The starting design was a 94-residue minibinder, made of two helices and an acidic tail, directed against the bacterial tyrosine recombinase XerC.

Target sequence: MEERSALQPSPVEGEGIFAPDDHDAGRDDDFGPETYTAPDVRDAVAGWLAYLRDAHRYADNTLEAYERDSRQFLAHLAGKDARPVTLARLNALTPHDFRSFLADRRDDGAQSRSLSRTLSALRSLFRTLERTGALQNRSILAVALPKLPPRLPKPVTEAKAKEVVDEAALDGELSAHPWTGARNQAVLLLLYGSGLRISEALGLNRKDAPLGPRDVLRIRGKGGRERLAPVLPVAQTAIADYIEQCPHKLEPQGPLFVGVKGGRLNPRIVQLLLARLRTNLALPATATPHALRHSFATHLLSRGADLRVIQELLGHASLSTTQGYTAVDRDRLFQAYSKAHPRA

Starting binder sequence: MTKEEYEEFLNLYGALLEEAGEKFKKASEELLEALQAFAENPTEETYKAVKKADNNFLKEYIWHVMAKEDAEDQWDIIRDFEENGGSEEDDDEE

Modelled complex:
Amino acid sequence: MEERSALQPSPVEGEGIFAPDDHDAGRDDDFGPETYTAPDVRDAVAGWLAYLRDAHRYADNTLEAYERDSRQFLAHLAGKDARPVTLARLNALTPHDFRSFLADRRDDGAQSRSLSRTLSALRSLFRTLERTGALQNRSILAVALPKLPPRLPKPVTEAKAKEVVDEAALDGELSAHPWTGARNQAVLLLLYGSGLRISEALGLNRKDAPLGPRDVLRIRGKGGRERLAPVLPVAQTAIADYIEQCPHKLEPQGPLFVGVKGGRLNPRIVQLLLARLRTNLALPATATPHALRHSFATHLLSRGADLRVIQELLGHASLSTTQGYTAVDRDRLFQAYSKAHPRA
Amino acid sequence: MTKEEYEEFLNLYGALLEEAGEKFKKASEELLEALQAFAENPTEETYKAVKKADNNFLKEYIWHVMAKEDAEDQWDIIRDFEENGGSEEDDDEE
Repeated sequence: MEERSALQPSPVEGEGIFAPDDHDAGRDDDFGPETYTAPDVRDAVAGWLAYLRDAHRYADNTLEAYERDSRQFLAHLAGKDARPVTLARLNALTPHDFRSFLADRRDDGAQSRSLSRTLSALRSLFRTLERTGALQNRSILAVALPKLPPRLPKPVTEAKAKEVVDEAALDGELSAHPWTGARNQAVLLLLYGSGLRISEALGLNRKDAPLGPRDVLRIRGKGGRERLAPVLPVAQTAIADYIEQCPHKLEPQGPLFVGVKGGRLNPRIVQLLLARLRTNLALPATATPHALRHSFATHLLSRGADLRVIQELLGHASLSTTQGYTAVDRDRLFQAYSKAHPRA
Repeated sequence: MTKEEYEEFLNLYGALLEEAGEKFKKASEELLEALQAFAENPTEETYKAVKKADNNFLKEYIWHVMAKEDAEDQWDIIRDFEENGGSEEDDDEE
């Protein structure tokens, strides 16, 4: 089937011998901000670039590139809308709006490296505008540039998940801080065995540790929705081993999982760990916390778990009429989990 | 983790979310088609087709929501890094 629609200006459209402004730079650069942006966007962009310069010490070349990338994007939107871009318009953008722009840039000859920088600039812009409260639009999250030759991401198989956990423990044991091996194992077993988001696992406090007879976690997701997450005995054992080895005092109201300095473990450490293990275990580039969560759900499904139970275990809102079906009791969740998920 | 590595993760999660969204959209369309077929010719076979499409729709919804949640976590991780490594998180400087 055809590729995604590329907006190609027709050379026949206005195909006069008098095509005087055939320069992209002249068309975009000559207009200045007040022709394609409203004052609110103009102020927001200026604040964004100042923030990158002052708070993050971005090099002048990078700031110039980011300014150019954002200007090209805003001009593209203004041209399509036939009016200046407002923050309200930016807040309403969809993934298609971003993909359309990137496709036009590719059709105009932009190289993959230039498109990657452009996407980075736009992501930075929207993160900063969210931080300042100017808008809240994460639709750019669904936008990616393919890396060639790309292999579509695949979930980690059950056997590979076990290898990942074992290698993560060894990686920590061979580090300057060997106790982190037990930490890494415990975290990954929670992601795989209970389907937690990385933010949920690392948000646990010591008093909530699922030890001994406590084999269920109460997880509060974004939006305040709570769910019960069963914990595998092997994960309970790994958490107990971690607590025993950890050199830091774990205060009851403080984090369960800590980094080397004793503060709440940064999720980037888990992501970096998995990235390091990719090469050692011949894992796909998709070996991420997402892959472990996906493997949890996939395994339960392959063992015949009811999809509505899987929704509850993951903390998802139901799509159907949900007023009469609001929660799965603990025994139903535990039985479905125990029948479907491998036991250590 | 460098800024480039964070952007690589965002691109990976974006690809996963795009794929899940496309599959969810296709499953939604197939469920609608099955519902229309049942409405036009209500038989046990068209009813079973609705049930099968409904189960697949729910499965693809689960995958889509999961991919969105994980992409949002990655977005928050980068935002916290840009705000000087997240105020209370350990090892942000390495």

The binder's first helix lay against target residues including R99, R123 and L141. Its second helix ran from the target's L307, past R293 and R197, to the surface around F126 and R127, and its tail reached the target's G259–I269 segment. All structures and effects on binding described here were computed, and none was tested by experiment. Each mutant was built on and compared with the best design so far, called the template.

## Mutant 1: L58I+D91L

L58I+D91L strengthened the modelled interaction. In the second helix, I58 rested against the target's L307 as leucine had. In the tail, D91 had touched the target's I269, whereas L91 lay against N266 and R268. A leucine can cover the nonpolar stem of an arginine, which may have helped, although neither mutation was tested alone. Both entered the template.

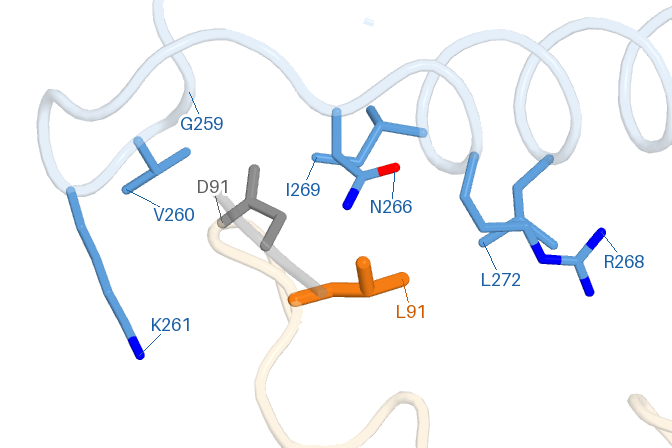
D91L is shown with the old side chain in gray, the new one in orange, and target residues including N266, R268 and I269 in blue. Dashes in these pictures mark polar contacts in a single prediction; the text counts only contacts that most of the models share.

## Mutant 2: E7V+E82D

E7V+E82D was predicted to be harmful and was discarded. E7, in the first helix, had formed a salt bridge with the target's R123. E82, late in the second helix, had paired with the target's R127 and contacted H56. Neither replacement held a stable contact. Valine has no charge and aspartate has less reach than glutamate, so either change could have loosened the hold on this basic patch.

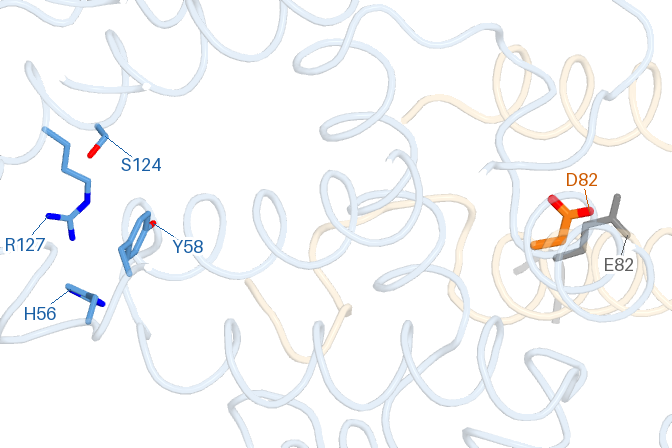
E82D is shown beside target residues H56, Y58, S124 and R127.

## Mutant 3: E82G+L91I

With E82G+L91I, the design was less likely to bind, by the model, and the template was kept. Glycine gave up the salt bridge to the target's R127 and only grazed H56. In the tail, I91 retained the target's N266 and R268 and added I269 and L272, while neighboring D92 lost contacts. The missing glutamate was a plausible cause, in line with mutant 2, but the tail may also have contributed.

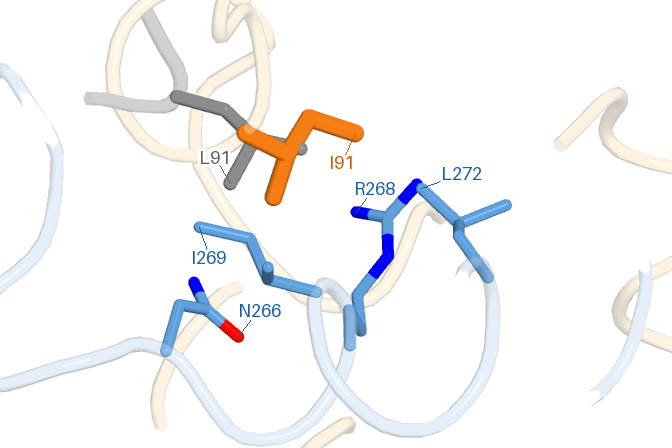
L91I is shown among target residues N266, R268, I269 and L272.

## Mutant 4: F9I+F38L

F9I+F38L was predicted to be helpful, and both mutations were carried forward. Each replaced an aromatic ring in the first helix with a smaller aliphatic group. Position 9 shifted from the target's R278 to Q271, and position 38 from Y337 to A340. Elsewhere, binder Y13 gained a hydrogen bond to the target's T288. The smaller side chains may have let the helix settle better, though their separate effects were unknown.

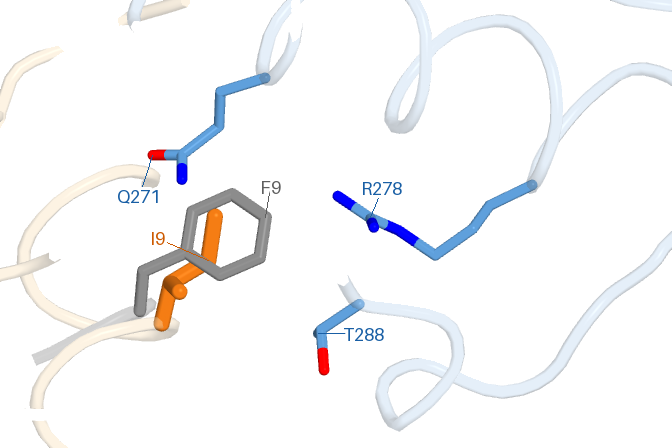
F9I is shown with target residues Q271, R278 and T288.

## Mutant 5: E18S+M66K

The modelled interaction became much weaker with E18S+M66K, which was not retained. M66, midway along the second helix, had nestled among the target's H290, R293, H294 and L314. Lysine kept only R293, placing like charges together, and nearby binder I62 lost its packing on the target's L307 and I310. In the first helix, serine removed the salt bridge from E18 to the target's R99. Repulsion, poorer packing and the lost ion pair could all have contributed.

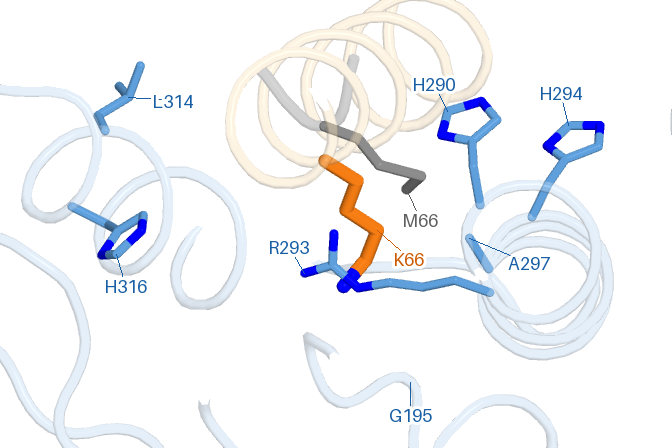
M66K is shown at the target site that includes H290, R293, H294 and L314.

## Mutant 6: I9Y+W75T

I9Y+W75T weakened the modelled interaction, leaving the template unchanged. Y9 kept the contact with the target's Q271 and added a hydrogen bond to R278. In the second helix, however, W75 had lain against the target's F126, R127, R138, I140 and L141 and hydrogen-bonded to E130, and threonine made no lasting contact. Losing the large indole ring probably outweighed anything the tyrosine offered.

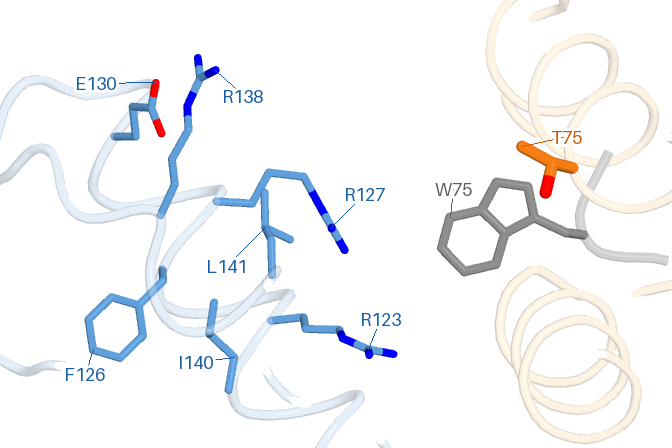
W75T is shown with target residues including F126, R127, E130, I140 and L141.

## Mutant 7: I58L+M66I

The model rated I58L+M66I as less likely to bind, and it was set aside. The restored L58 touched the target's L319 as well as L307. I66 kept the target's H290 and L314 but no longer reached R293 or H294. Together with mutant 5, this suggested that the site suited a side chain that was long and flexible as well as uncharged, although the reversion at position 58 could also have mattered.

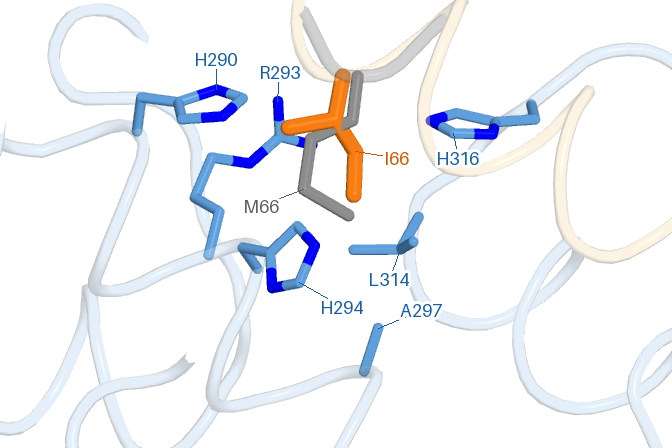
M66I is shown near target residues including H290, R293, H294 and L314.

## Mutant 8: I77N+L91F

I77N+L91F was predicted to be very harmful and was dropped. In the template, I77 of the second helix had packed against the target's P267, R268 and Q271, and L91 against the adjoining N266, R268 and I269. The mutant could not be placed reliably on the target, so no new contacts were available to explain the result. A polar asparagine at a packing position and a bulky ring in the tail were both possible causes.

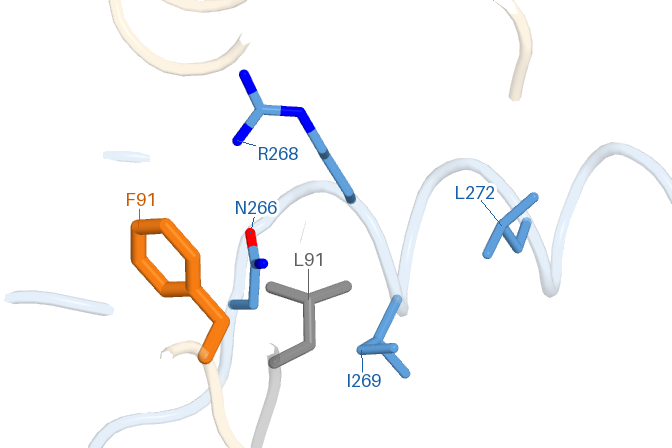
L91F is shown with target residues N266, R268, I269 and L272.

## Mutant 9: L17E+I62V

L17E+I62V gave a weaker modelled interaction, and the template stood. L17, in the first helix, had covered the target's L141 and A142, a nonpolar patch that glutamate did not engage. I62, in the second helix, had pressed against the target's L307, I310 and Q311, whereas the shorter valine only brushed Q311, L314 and H316. Both mutations appeared to cost hydrophobic packing, and binder E18 also lost its salt bridge to the target's R99.

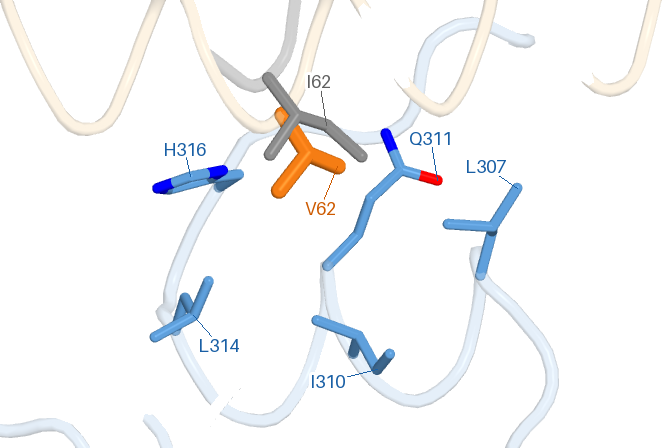
I62V is shown with target residues L307, I310, Q311, L314 and H316.

## Mutant 10: E69D+G86I

By the model, E69D+G86I was far less likely to bind, and neither mutation was kept. E69, in the second helix, had formed a salt bridge with the target's R293, a hydrogen bond with H316 and a backbone hydrogen bond with R197. D69 merely rested against R197, probably because it was too short to span the site. In the tail, G86 had lightly touched the target's H56, while I86 met R268. Losing glycine's flexibility may have added to the cost.

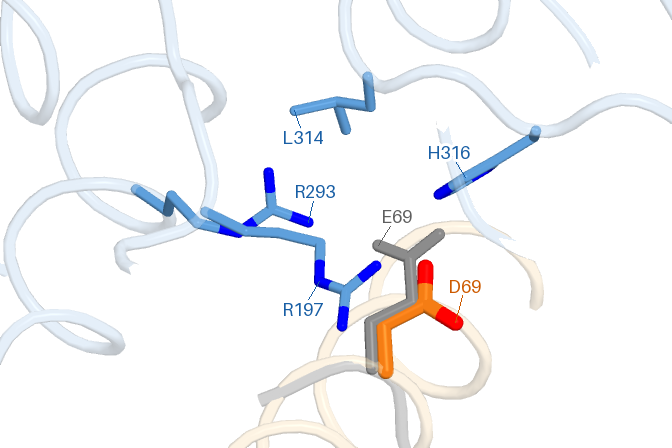
E69D is shown beside target residues R197, R293, L314 and H316.

## Mutant 11: E69Q+D92Y

E69Q+D92Y greatly weakened the modelled interaction and was rejected. Q69 preserved the hydrogen bonds to the target's R197 and H316, but a neutral hydrogen bond replaced the salt bridge to R293. In the tail, D92 had hydrogen-bonded to the backbone of the target's V260–G263 loop, where tyrosine found no steady contact. Carboxylates suit both arginines and backbone amide groups, so either loss could have been responsible.

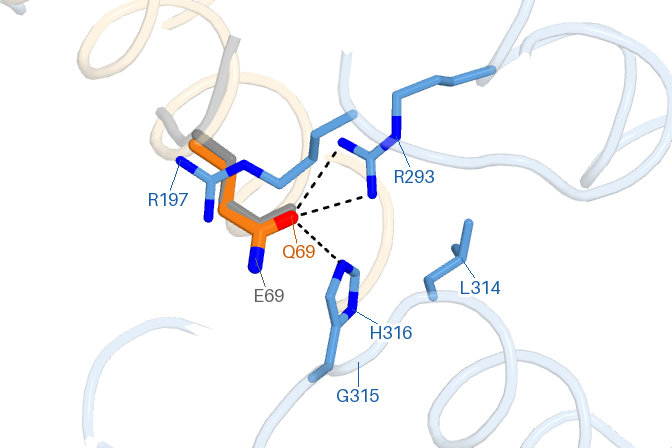
E69Q is shown with target residues including R197, R293 and H316.

## Mutant 12: Y61E+E88D

Y61E+E88D made binding more likely, by the model, and became the template. Y61, in the second helix, had leaned on the target's L319 and hydrogen-bonded to T322, whereas E61 hydrogen-bonded to Q311. In the tail, D88 kept the salt bridge to the target's R268 and the contact with L272, and binder D90 now also paired with R268. The gain may have come from the new hydrogen bond, the adjusted tail or both.

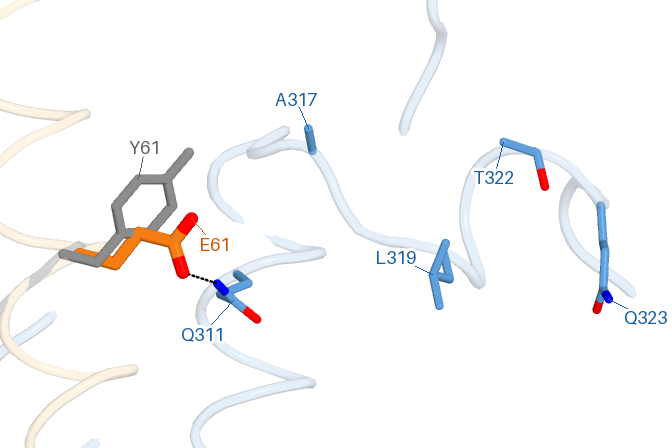
Y61E is shown near target residues including Q311, L319 and T322.

## Mutant 13: I62V+D88E

I62V+D88E was predicted to be harmful and was not carried forward. I62 had contacted the target's I310, Q311 and H316, of which valine kept only Q311. The restored E88 met the target's R268 and L272 just as aspartate had. The contacts therefore pointed to thinner packing at position 62, without excluding an effect of the reversion.

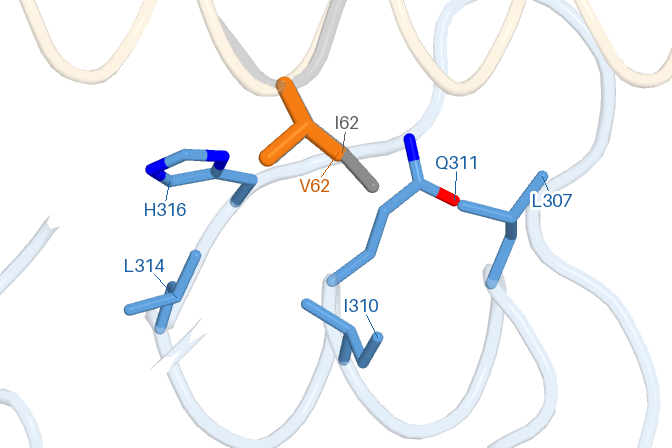
I62V is shown among target residues including I310, Q311 and H316.

## Mutant 14: E69D+S87A

The modelled interaction weakened with E69D+S87A, so the template was retained. D69 formed a salt bridge with the target's R197 but lost the links that glutamate had made to R293 and H316. In the tail, A87 kept serine's backbone hydrogen bond to the target's R268. The shortened acid was the likelier cause, and its new pairing with R197 may partly explain why the penalty was smaller than in mutant 10.

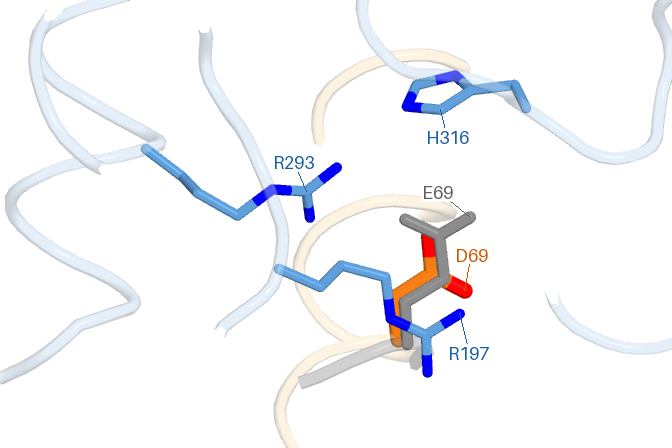
E69D is shown with target residues R197, R293 and H316.

## Mutant 15: L17H+I62V

L17H+I62V lowered the predicted likelihood of binding and was not adopted. The more polar H17 still touched the target's A142 but lost L141. V62 retained the target's Q311 and H316 but lost I310. Every mutant carrying I62V had lost that contact and fared worse, suggesting that isoleucine's extra carbon mattered, although I62V was never tested alone.

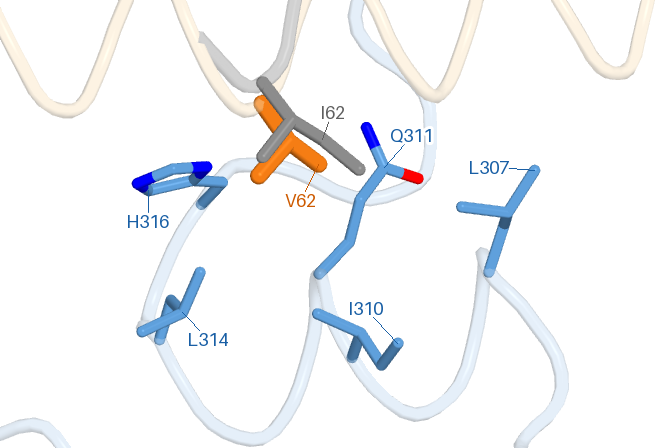
I62V is shown against target residues including L307, I310, Q311 and H316.

## Final design and target preferences

The best design was mutant 12, which carried F9I+F38L+L58I+Y61E+E88D+D91L relative to the start. Its modelled interaction was much stronger than that of the starting design, and its interface was predicted with confidence.

Final binder sequence: MTKEEYEEILNLYGALLEEAGEKFKKASEELLEALQALAENPTEETYKAVKKADNNFIKEEIWHVMAKEDAEDQWDIIRDFEENGGSDEDLDEE

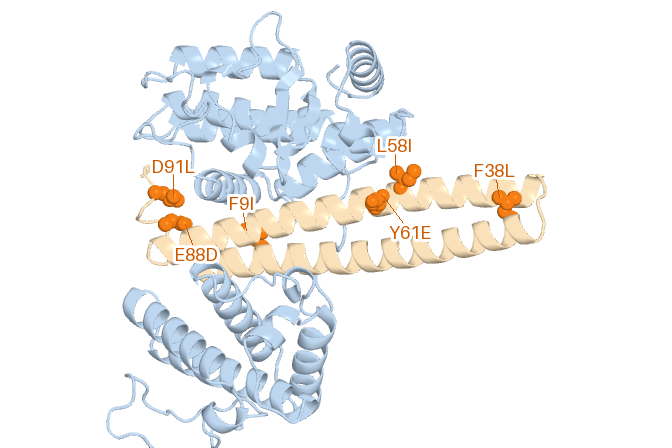
The final complex is shown with the target in pale blue, the binder in pale orange, and side chains that differ from the start as orange spheres.

Because mutations came in pairs, preferences at single positions remained inferences. The predictions favored an interface carried largely by the binder's second helix, with nonpolar side chains large enough to fill their sites. These were I62 against the target's I310, M66 among H290, H294 and L314, W75 beside F126 and I140, and I77 against P267 and R268. On the first helix, they favored a nonpolar L17 over the target's L141 and A142.

The predictions also favored acids that could reach the target's arginines, notably binder E69 for R293, along with E7 for R123, E18 for R99 and E82 for R127. In the tail, they favored a mix of acidic and aliphatic residues, with D88 and L91 near the target's R268 and D92 at the loop around K261. Aliphatic residues at binder positions 9, 38 and 58 and a glutamate at 61 completed the preferred combination.

The changes to avoid, by the model, were smaller side chains at binder positions 62 and 75, polar ones at 17 and 77, a positive or β-branched residue at 66, aromatic rings at 91 and 92, and shortening or neutralizing the glutamates at 69 and 82.